# Fitting a nanobody to a DUF124 protein

The target is a DUF124 domain-containing protein from Reyranella sp.: MQYLGALRGEGTLVGSDGQSFGHVDYDIDGFVSHTKEVVGSGELQMPPEALDLAFGRTDLVLQTEGGLSLALRFSGKRLANGSGAAHVDITAGLPPRQKWRRR

The starting binder is a nanobody: QVQLQESGGGSVQAGGSLKLSCAASGRTSSIYSIGWFRQAPGQDREFVATITWGGDTYYADSVKGRFTISRDNAKNTGYLQMNSLKPEDTAVYYCAANEGFAVGSLLRYHYWGQGTQVTVSS

In silico complex, binder last:
């Protein structure tokens, strides 16, 4: 797959019911899939208690301070019990291919 | 902890090939992503390729179609086959590894080798 770059920053994780899971740090790699779609995967860091409540939900959106709304889902095990870090796949809201900057 | 050692660097004429190796030792069962980065004099370190434990591969646009990343999980070793080399590929090549998913974000790679020089003459 072709690597596009990384999106890194802060935001708020919310559910479709309006529930907030609070502050999140994110680091997302973006790349072009074999079907030529822009897709992304990466890591969230958030309070462990909030992650306990959010983990496994399929209706989550990361609202970034930069103004993106990234639909996402958790796609692995938590790194450790009580950890605030988890792996995610981005399902919608990524910038188009031409807007990525390498860092 | 994990230690990484690169090998296979050297000098080659343009159009030639080299194969780099990255041998991992220590807690190697924790390695999910193995990546290659490179740095030419006066330039920032740039992404080349990454392979995940599951075999997914990612390439910088500048090397796609010429370079192939692979890994041998039994030997805890990653490889970078570099074909159709150009003078612009001249750099120090660094192996990197992480316990989780990582592609081109330098900050997510926790383990780094010392680098191996690749020189491509026209």
């Amino acid at each position: 797959m072709q690597y596009l770059g990384a999106l890194r920053g802060e935001g708020t994780l919310v559910g479709s019911d309006g529930q907030s899971f609070g502050h999140v740090d994110y680091d997302i790699d973006g790349f072009v899939s074999h079907t030529k779609e822009v897709v992304g995967s990466g890591e969230l860091q958030m309070p462990p208690e909030a992650l306990d409540l959010a983990f496994g939900r399929t209706d989550l959106v990361l609202q970034t301070e930069g103004g993106l709304s990234l639909a996402l889902r958790f796609s692995g095990k938590r790194l450790a019990n009580g950890s605030g870090a988890a792996h995610v796949d981005i399902t919608a809201g990524l910038p188009p291919r031409q807007k990525w900057r390498r860092r | 902890q994990v230690q990484l050692q690169e090998s296979g660097g050297g000098s080659v004429q343009a159009g030639g090939s080299l194969k780099l190796s990255c041998a991992a030792s220590g807690r190697t069962s924790s390695i999910y992503s193995i990546g290659w980065f490179r740095q030419a004099p006066g330039q920032d370190r740039e992404f080349v390729a990454t392979i995940t434990w599951g075999g997914d591969t990612y390439y910088a646009d500048s090397v796609k179609g010429r370079f192939t990343i692979s890994r041998d999980n039994a030997k805890n070793t990653g490889y970078l086959q570099m074909n159709s080399l150009k003078p612009e590929d001249t750099a120090v090549y660094y192996c990197a590894a992480n316990e989780g998913f990582a592609v081109g974000s330098l900050l997510r790679y926790h383990y780094w080798g010392q680098g191996t020089q690749v020189t491509v003459s026209s």

The site lies mostly on the target's β-strands. The binder's CDR2 loop meets target M1, Y3 and F31, while CDR3 reaches the acidic pair D27 and D29, along with Y3, R8, S41 and H87. Residues are numbered sequentially along each chain, not by an antibody scheme.

All structures and binding effects here are computed, not measured. Each trial makes several changes to the parent sequence, meaning the best design so far, and is compared with it.

## The acidic pair

Trial 1. How do Y59→H, V103→R and R108→S affect the bound state?

Prediction: It is greatly destabilised, with no reliable placement of the binder. In the parent sequence, Y59 hydrogen-bonds to the target's backbone, V103 rests against target Y3 and D29, and R108 forms salt bridges with D27 and D29. Serine cannot keep those bridges, and arginine may be too long for valine's place.

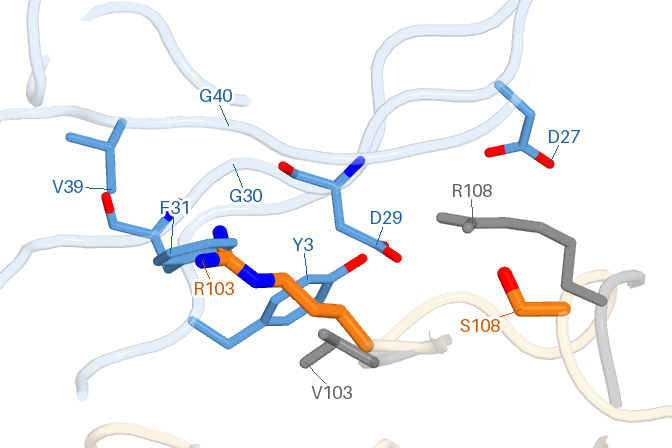
Binder R108→S and V103→R overlaid on the parent pose near target Y3, D27 and D29, with old side chains gray, new ones orange and target residues blue. Each close-up shows one of several predicted models, with close polar atoms joined by dashes; the text counts only contacts that most of the models share.

Trial 2. Is the variant with S105→H and R108→Y a downgrade from the parent sequence?

Prediction: Yes, a large downgrade. Binder S105 and R108 both engage target D27, through a hydrogen bond and a salt bridge respectively. The variant's contacts are uncertain, but bulky, largely uncharged rings probably suit this carboxylate less well.

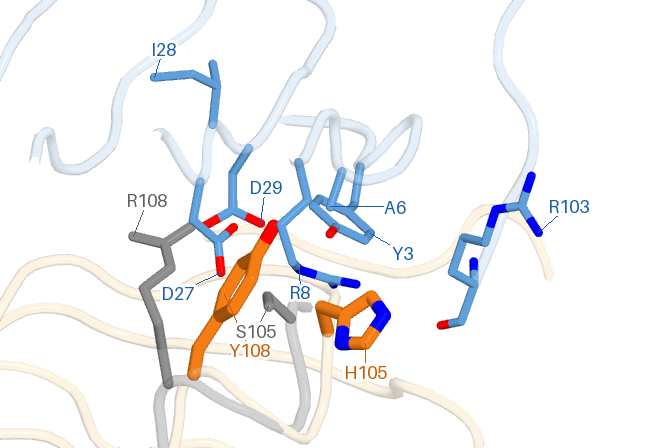
Binder S105→H and R108→Y overlaid on the parent pose near target Y3, D27 and D29.

Trial 3. What do Y58→I, Y59→E and R108→H do to binding?

Prediction: They severely impair it, and no convincing complex emerges. The binder gives up the Y58 ring that lies against target M1 and F31. Histidine, shorter than arginine and usually neutral, is also unlikely to sustain the salt bridges.

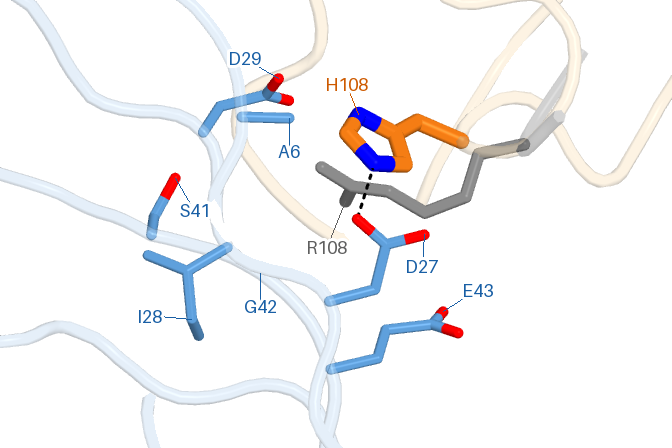
Binder R108→H beside target D27, D29 and E43.

## CDR2 and the target's first strand

Trial 4. Are G54→N and T57→R likely to make the binder stickier?

Prediction: Yes, likely stickier, and this becomes the parent sequence. Binder position 54 has no consistent target contact before or after, and R57 keeps threonine's backbone hydrogen bond to target M1. Elsewhere, binder R108 gains contact with target E43, but contacts at the changed positions do not explain the improvement.

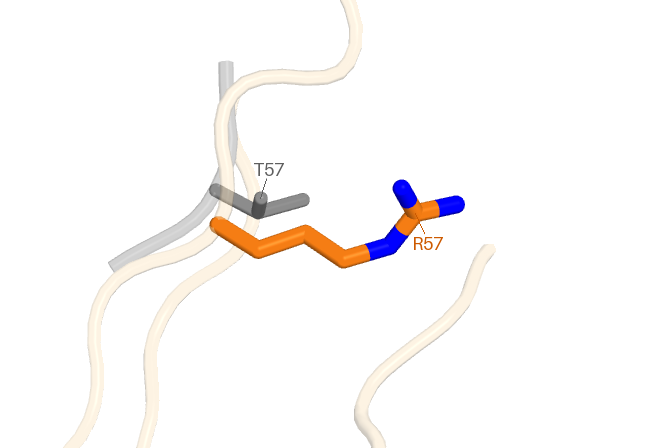
Binder T57→R, with no target residue near enough to draw.

Trial 5. Do R57→M and Y109→F push affinity up or down?

Prediction: Up, and both changes are carried forward. Binder M57 retains the bond to target M1, which uses only backbone atoms, and neither ring at binder position 109 steadily touches the target. The contacts leave this gain unexplained.

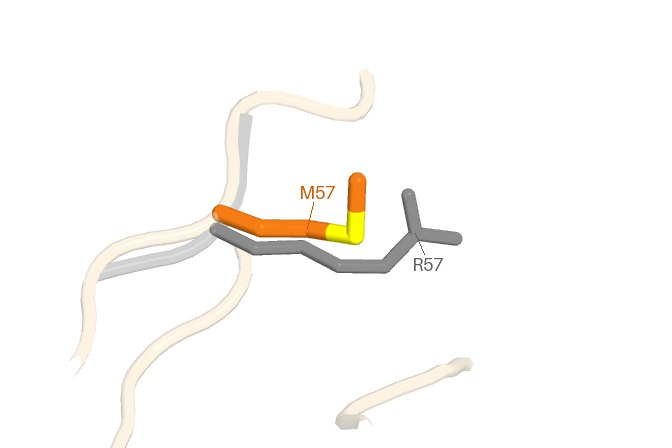
Binder R57→M, with no target residue close enough to show.

## CDR3 across the strands

Trial 6. What is the impact of F101→Y and S105→Q on the bound state?

Prediction: It is strongly destabilised, leaving no trustworthy pose. In the current parent sequence, F101 sits against target F31 and S41, while S105 hydrogen-bonds to D27 and, through its backbone, to Y3 and D29. The longer glutamine may disrupt this network, though tyrosine's added hydroxyl could also contribute.

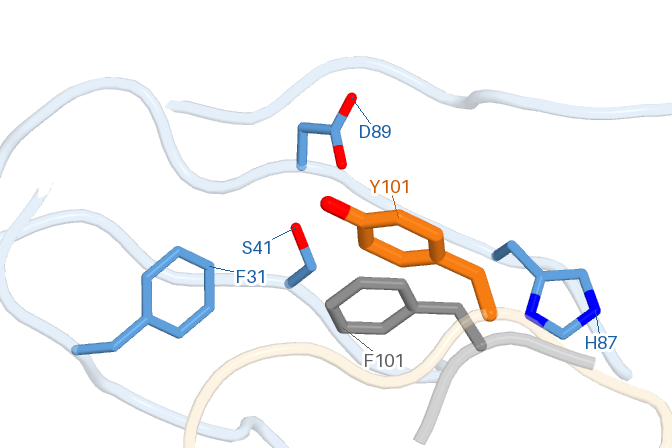
Binder F101→Y overlaid on the parent pose near target F31, S41 and H87.

Trial 7. Should G104→Y with S105→L be considered a step down?

Prediction: Yes, a long step down. Binder G104 and S105 both use their backbones to hydrogen-bond with target D29. The new arrangement is unresolved, but larger side chains plausibly prevent that close approach, and leucine has no hydroxyl to offer target D27.

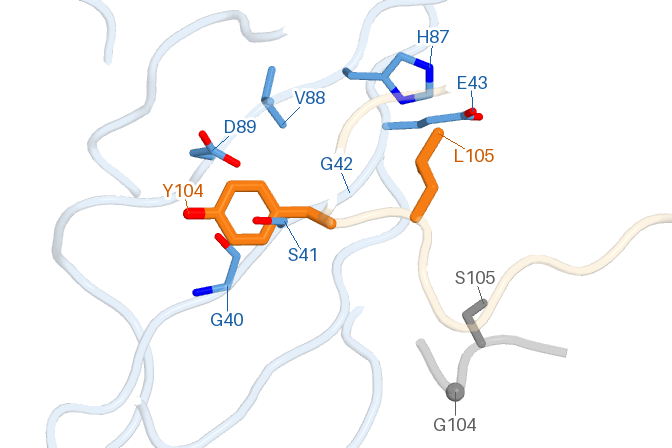
Binder G104→Y and S105→L overlaid on the parent pose near target S41, E43 and H87.

Trial 8. How does binding respond to V103→Y and S105→H?

Prediction: It is badly impaired, and the binder cannot be placed with confidence. Binder V103 and S105 are compact residues that both meet target Y3 and D29. Rings here may crowd the loop away from its hydrogen-bond partners.

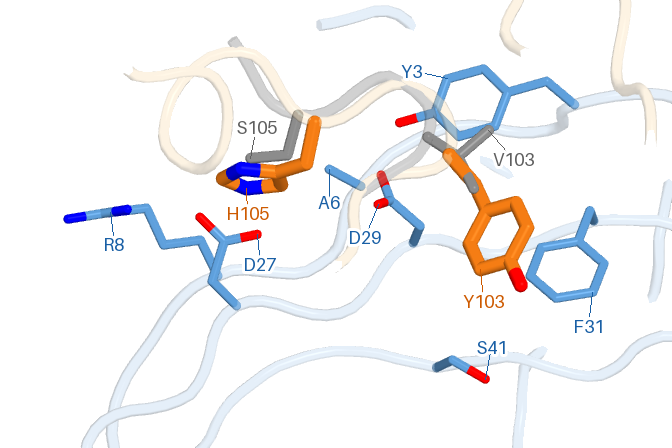
Binder V103→Y and S105→H overlaid on the parent pose near target Y3, D27 and D29.

Trial 9. Will Y59→W, S105→V and R108→H help the binder stick?

Prediction: No, it is likely far less sticky, with no dependable pose. Binder S105 and R108 lose the hydroxyl and charge that they direct at target D27. Tryptophan could in principle keep Y59's backbone bonds to target M1 and Y3, but its effect cannot be separated out.

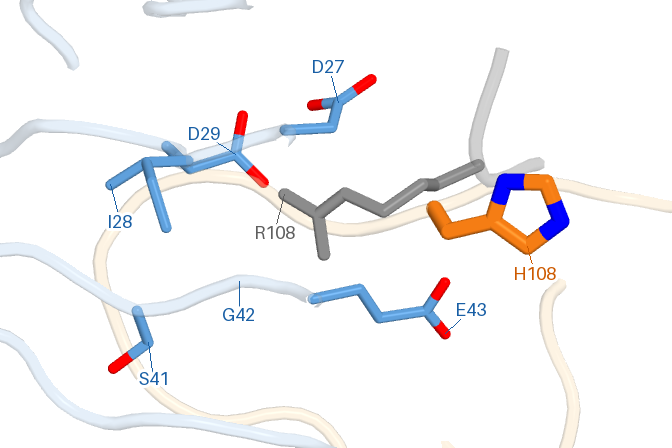
Binder R108→H overlaid on the parent pose near target D27, D29 and E43.

Trial 10. Which way do D56→I and R108→V move affinity?

Prediction: Sharply down. In the parent sequence, D56 touches target M1, and R108 lies among target D27, D29 and E43. The variant's contacts cannot be read reliably, but a short, nonpolar valine seems a poor match for that acidic patch.

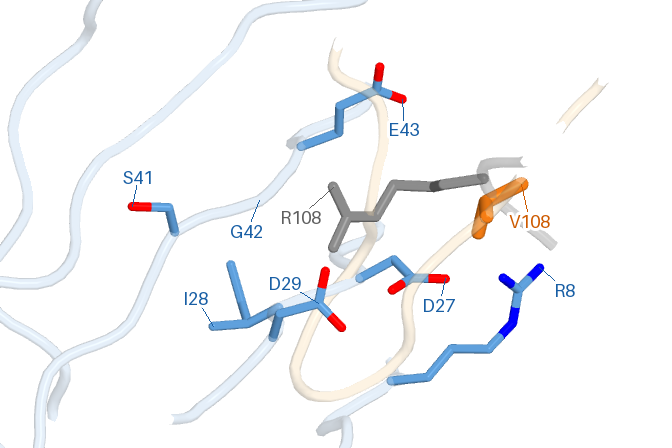
Binder R108→V overlaid on the parent pose near target D27, D29 and E43.

## Around target H87 and F31

Trial 11. How does the bound state fare with I34→M, N98→A and G100→R?

Prediction: It is stabilised, and all three changes enter the parent sequence. Binder G100 only grazes target H87, whereas R100 lies against E43 and L79 and forms a salt bridge with E43. Binder F101 also gains contact with H87. The added charge pairing is the likeliest explanation. Binder positions 34 and 98 make no steady target contact in either form, though they could help by shaping the loops.

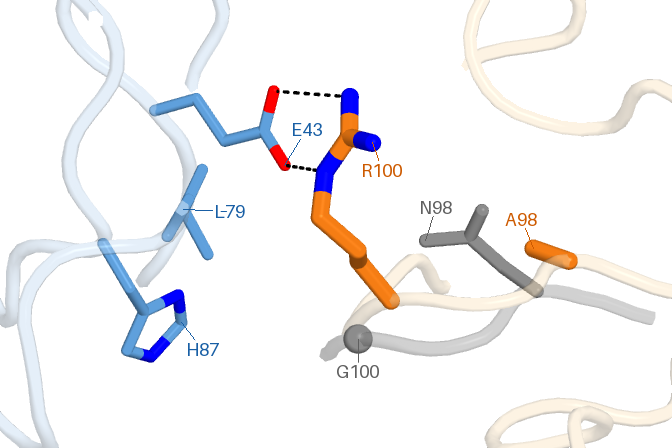
Binder G100→R and N98→A, with target E43, L79 and H87.

Trial 12. Do M57→T and F101→E amount to a downgrade?

Prediction: Yes, a downgrade. Binder T57 keeps the backbone bond to target M1. E101 still touches target H87, but loses phenylalanine's contact with S41 and brings a negative charge close to target D89. Repulsion is a plausible cause, although the return to threonine may also cost something.

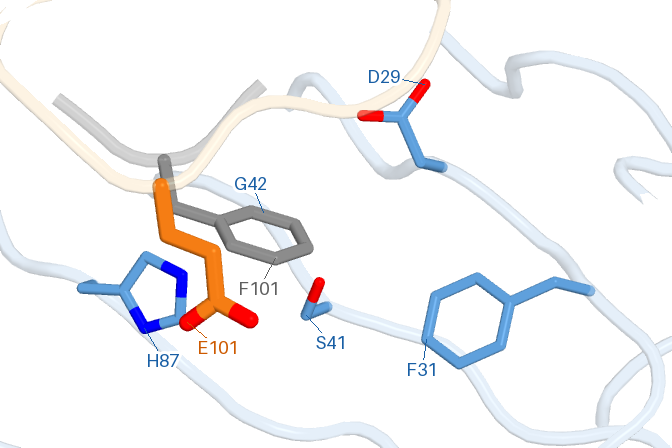
Binder F101→E beside target F31, S41 and H87.

Trial 13. What happens to binding with Y58→I and V103→D?

Prediction: It is greatly weakened, and no clear binding mode remains. Aspartate puts a negative charge where binder V103 nestles against target Y3 and D29, probably repelling the latter. Isoleucine may also cover target M1 and F31 less well than Y58 does.

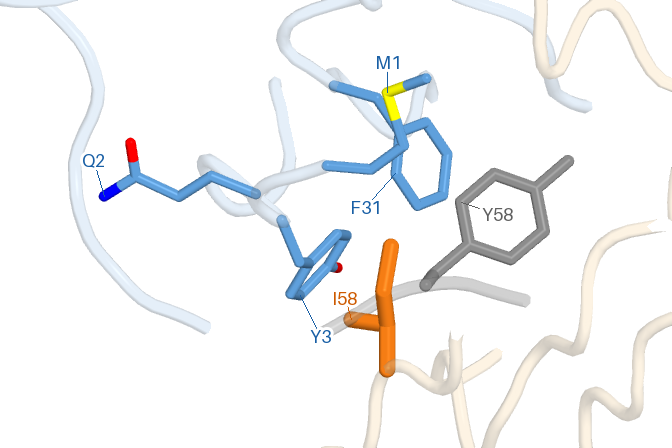
Binder Y58→I beside target M1, Y3 and F31.

Trial 14. Are F101→N and G104→N likely to tighten the binder's grip?

Prediction: No, they likely loosen it considerably. The binder loses the ring that meets target S41 and H87, and gains a side chain where G104 bonds to target D29. With no reliable structure, poorer packing and a strained loop are only possible explanations.

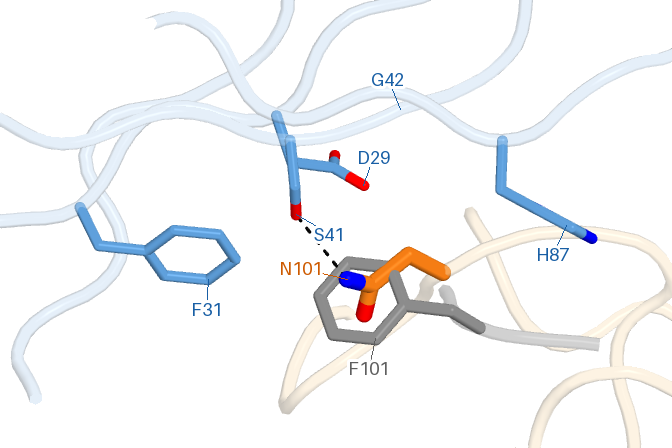
Binder F101→N beside target F31, S41 and H87.

Trial 15. Does affinity rise or fall with F101→T and A102→H?

Prediction: It falls steeply, and the binder's position becomes uncertain. Threonine offers target S41 and H87 much less surface than phenylalanine. Binder A102 only brushes target D29, but that need not mean there is room for histidine.

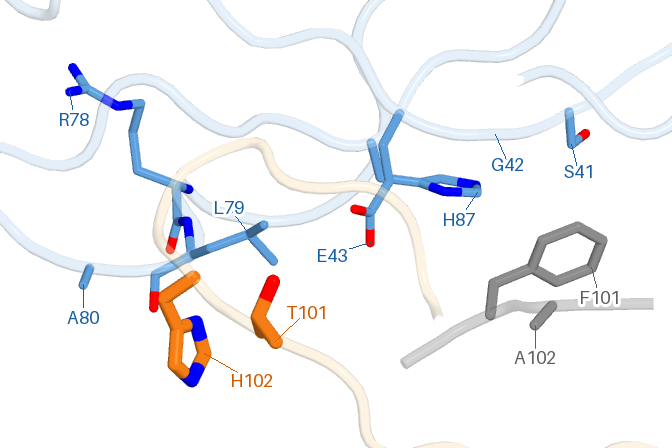
Binder F101→T and A102→H overlaid on the parent pose near target S41, E43, L79 and H87.

## Target R8 and the acidic patch

Trial 16. How would you describe the bound state after L107→W and R108→L?

Prediction: Heavily destabilised. Binder W107 keeps leucine's contact with target R8 and adds D27, while L108 touches target D27, D29, G42 and E43 but forms no salt bridges. Elsewhere, binder R100 gains contacts with target K77 and H87, and V103 with F31, while binder D56, M57 and Y58 all let go of target M1. The added packing apparently cannot make up for the lost charge pairing and CDR2 contacts.

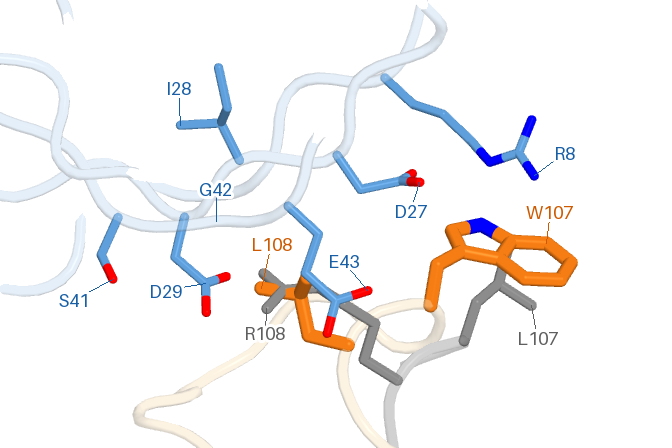
Binder L107→W and R108→L beside target R8, D27, D29 and E43.

Trial 17. Is Y59→I with R108→K a step back from the parent sequence?

Prediction: Yes, a major step back, with no credible pose. Lysine keeps the positive charge but lacks the broad guanidinium group that may let binder R108 bridge target D27 and D29 together. Alternatively, the branched isoleucine may disturb the backbone pairing with target M1 and Y3.

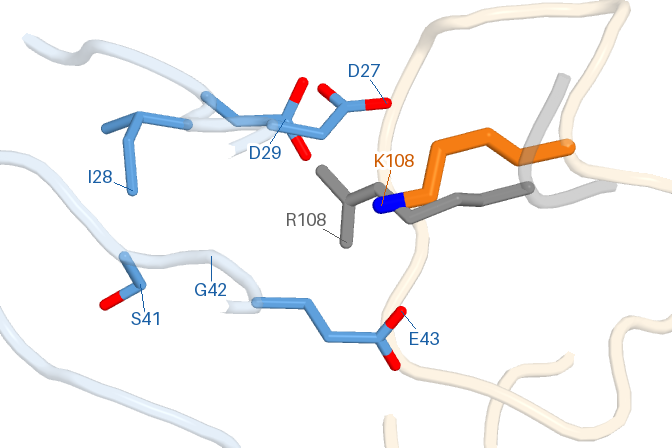
Binder R108→K beside target D27, D29 and E43.

## The whole interface

The best design comes from trial 11 and is predicted to bind far better than the start. It carries I34→M, G54→N, T57→M, N98→A, G100→R and Y109→F.

Its sequence: QVQLQESGGGSVQAGGSLKLSCAASGRTSSIYSMGWFRQAPGQDREFVATITWNGDMYYADSVKGRFTISRDNAKNTGYLQMNSLKPEDTAVYYCAAAERFAVGSLLRFHYWGQGTQVTVSS

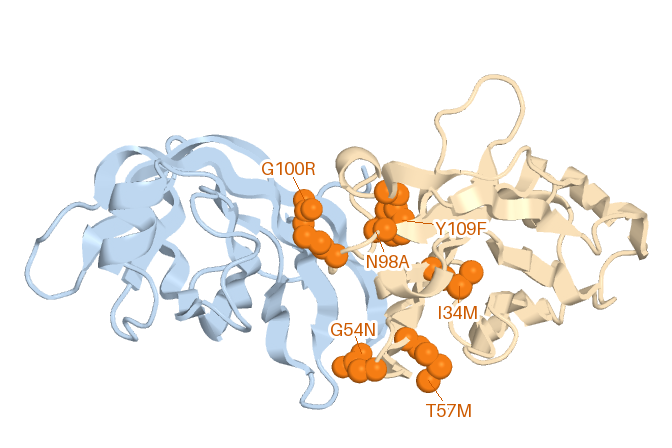
The final complex, with the target pale blue, the binder pale orange and side chains that differ from the start as orange spheres.

What does this target want from a binder? No change is tested alone, so each preference is an inference. The predictions favor arginines facing its acidic residues: binder R108 for target D27 and D29, and R100 for E43. Between them, they favor phenylalanine at 101 against target S41 and H87, followed by compact V103, G104 and S105, whose backbones bond to target D29 while the serine also reaches D27.

In CDR2, they favor keeping Y58 against target M1 and F31, and preserving the backbone pairing of M57 and Y59 with the target's first strand. Binder F47, D61 and L107 complete the interface at target Y3, Q2 and R8 respectively.

The predictions argue against extra bulk at binder positions 103 to 105, negative charge at 101 or 103, and replacing R108, even with lysine.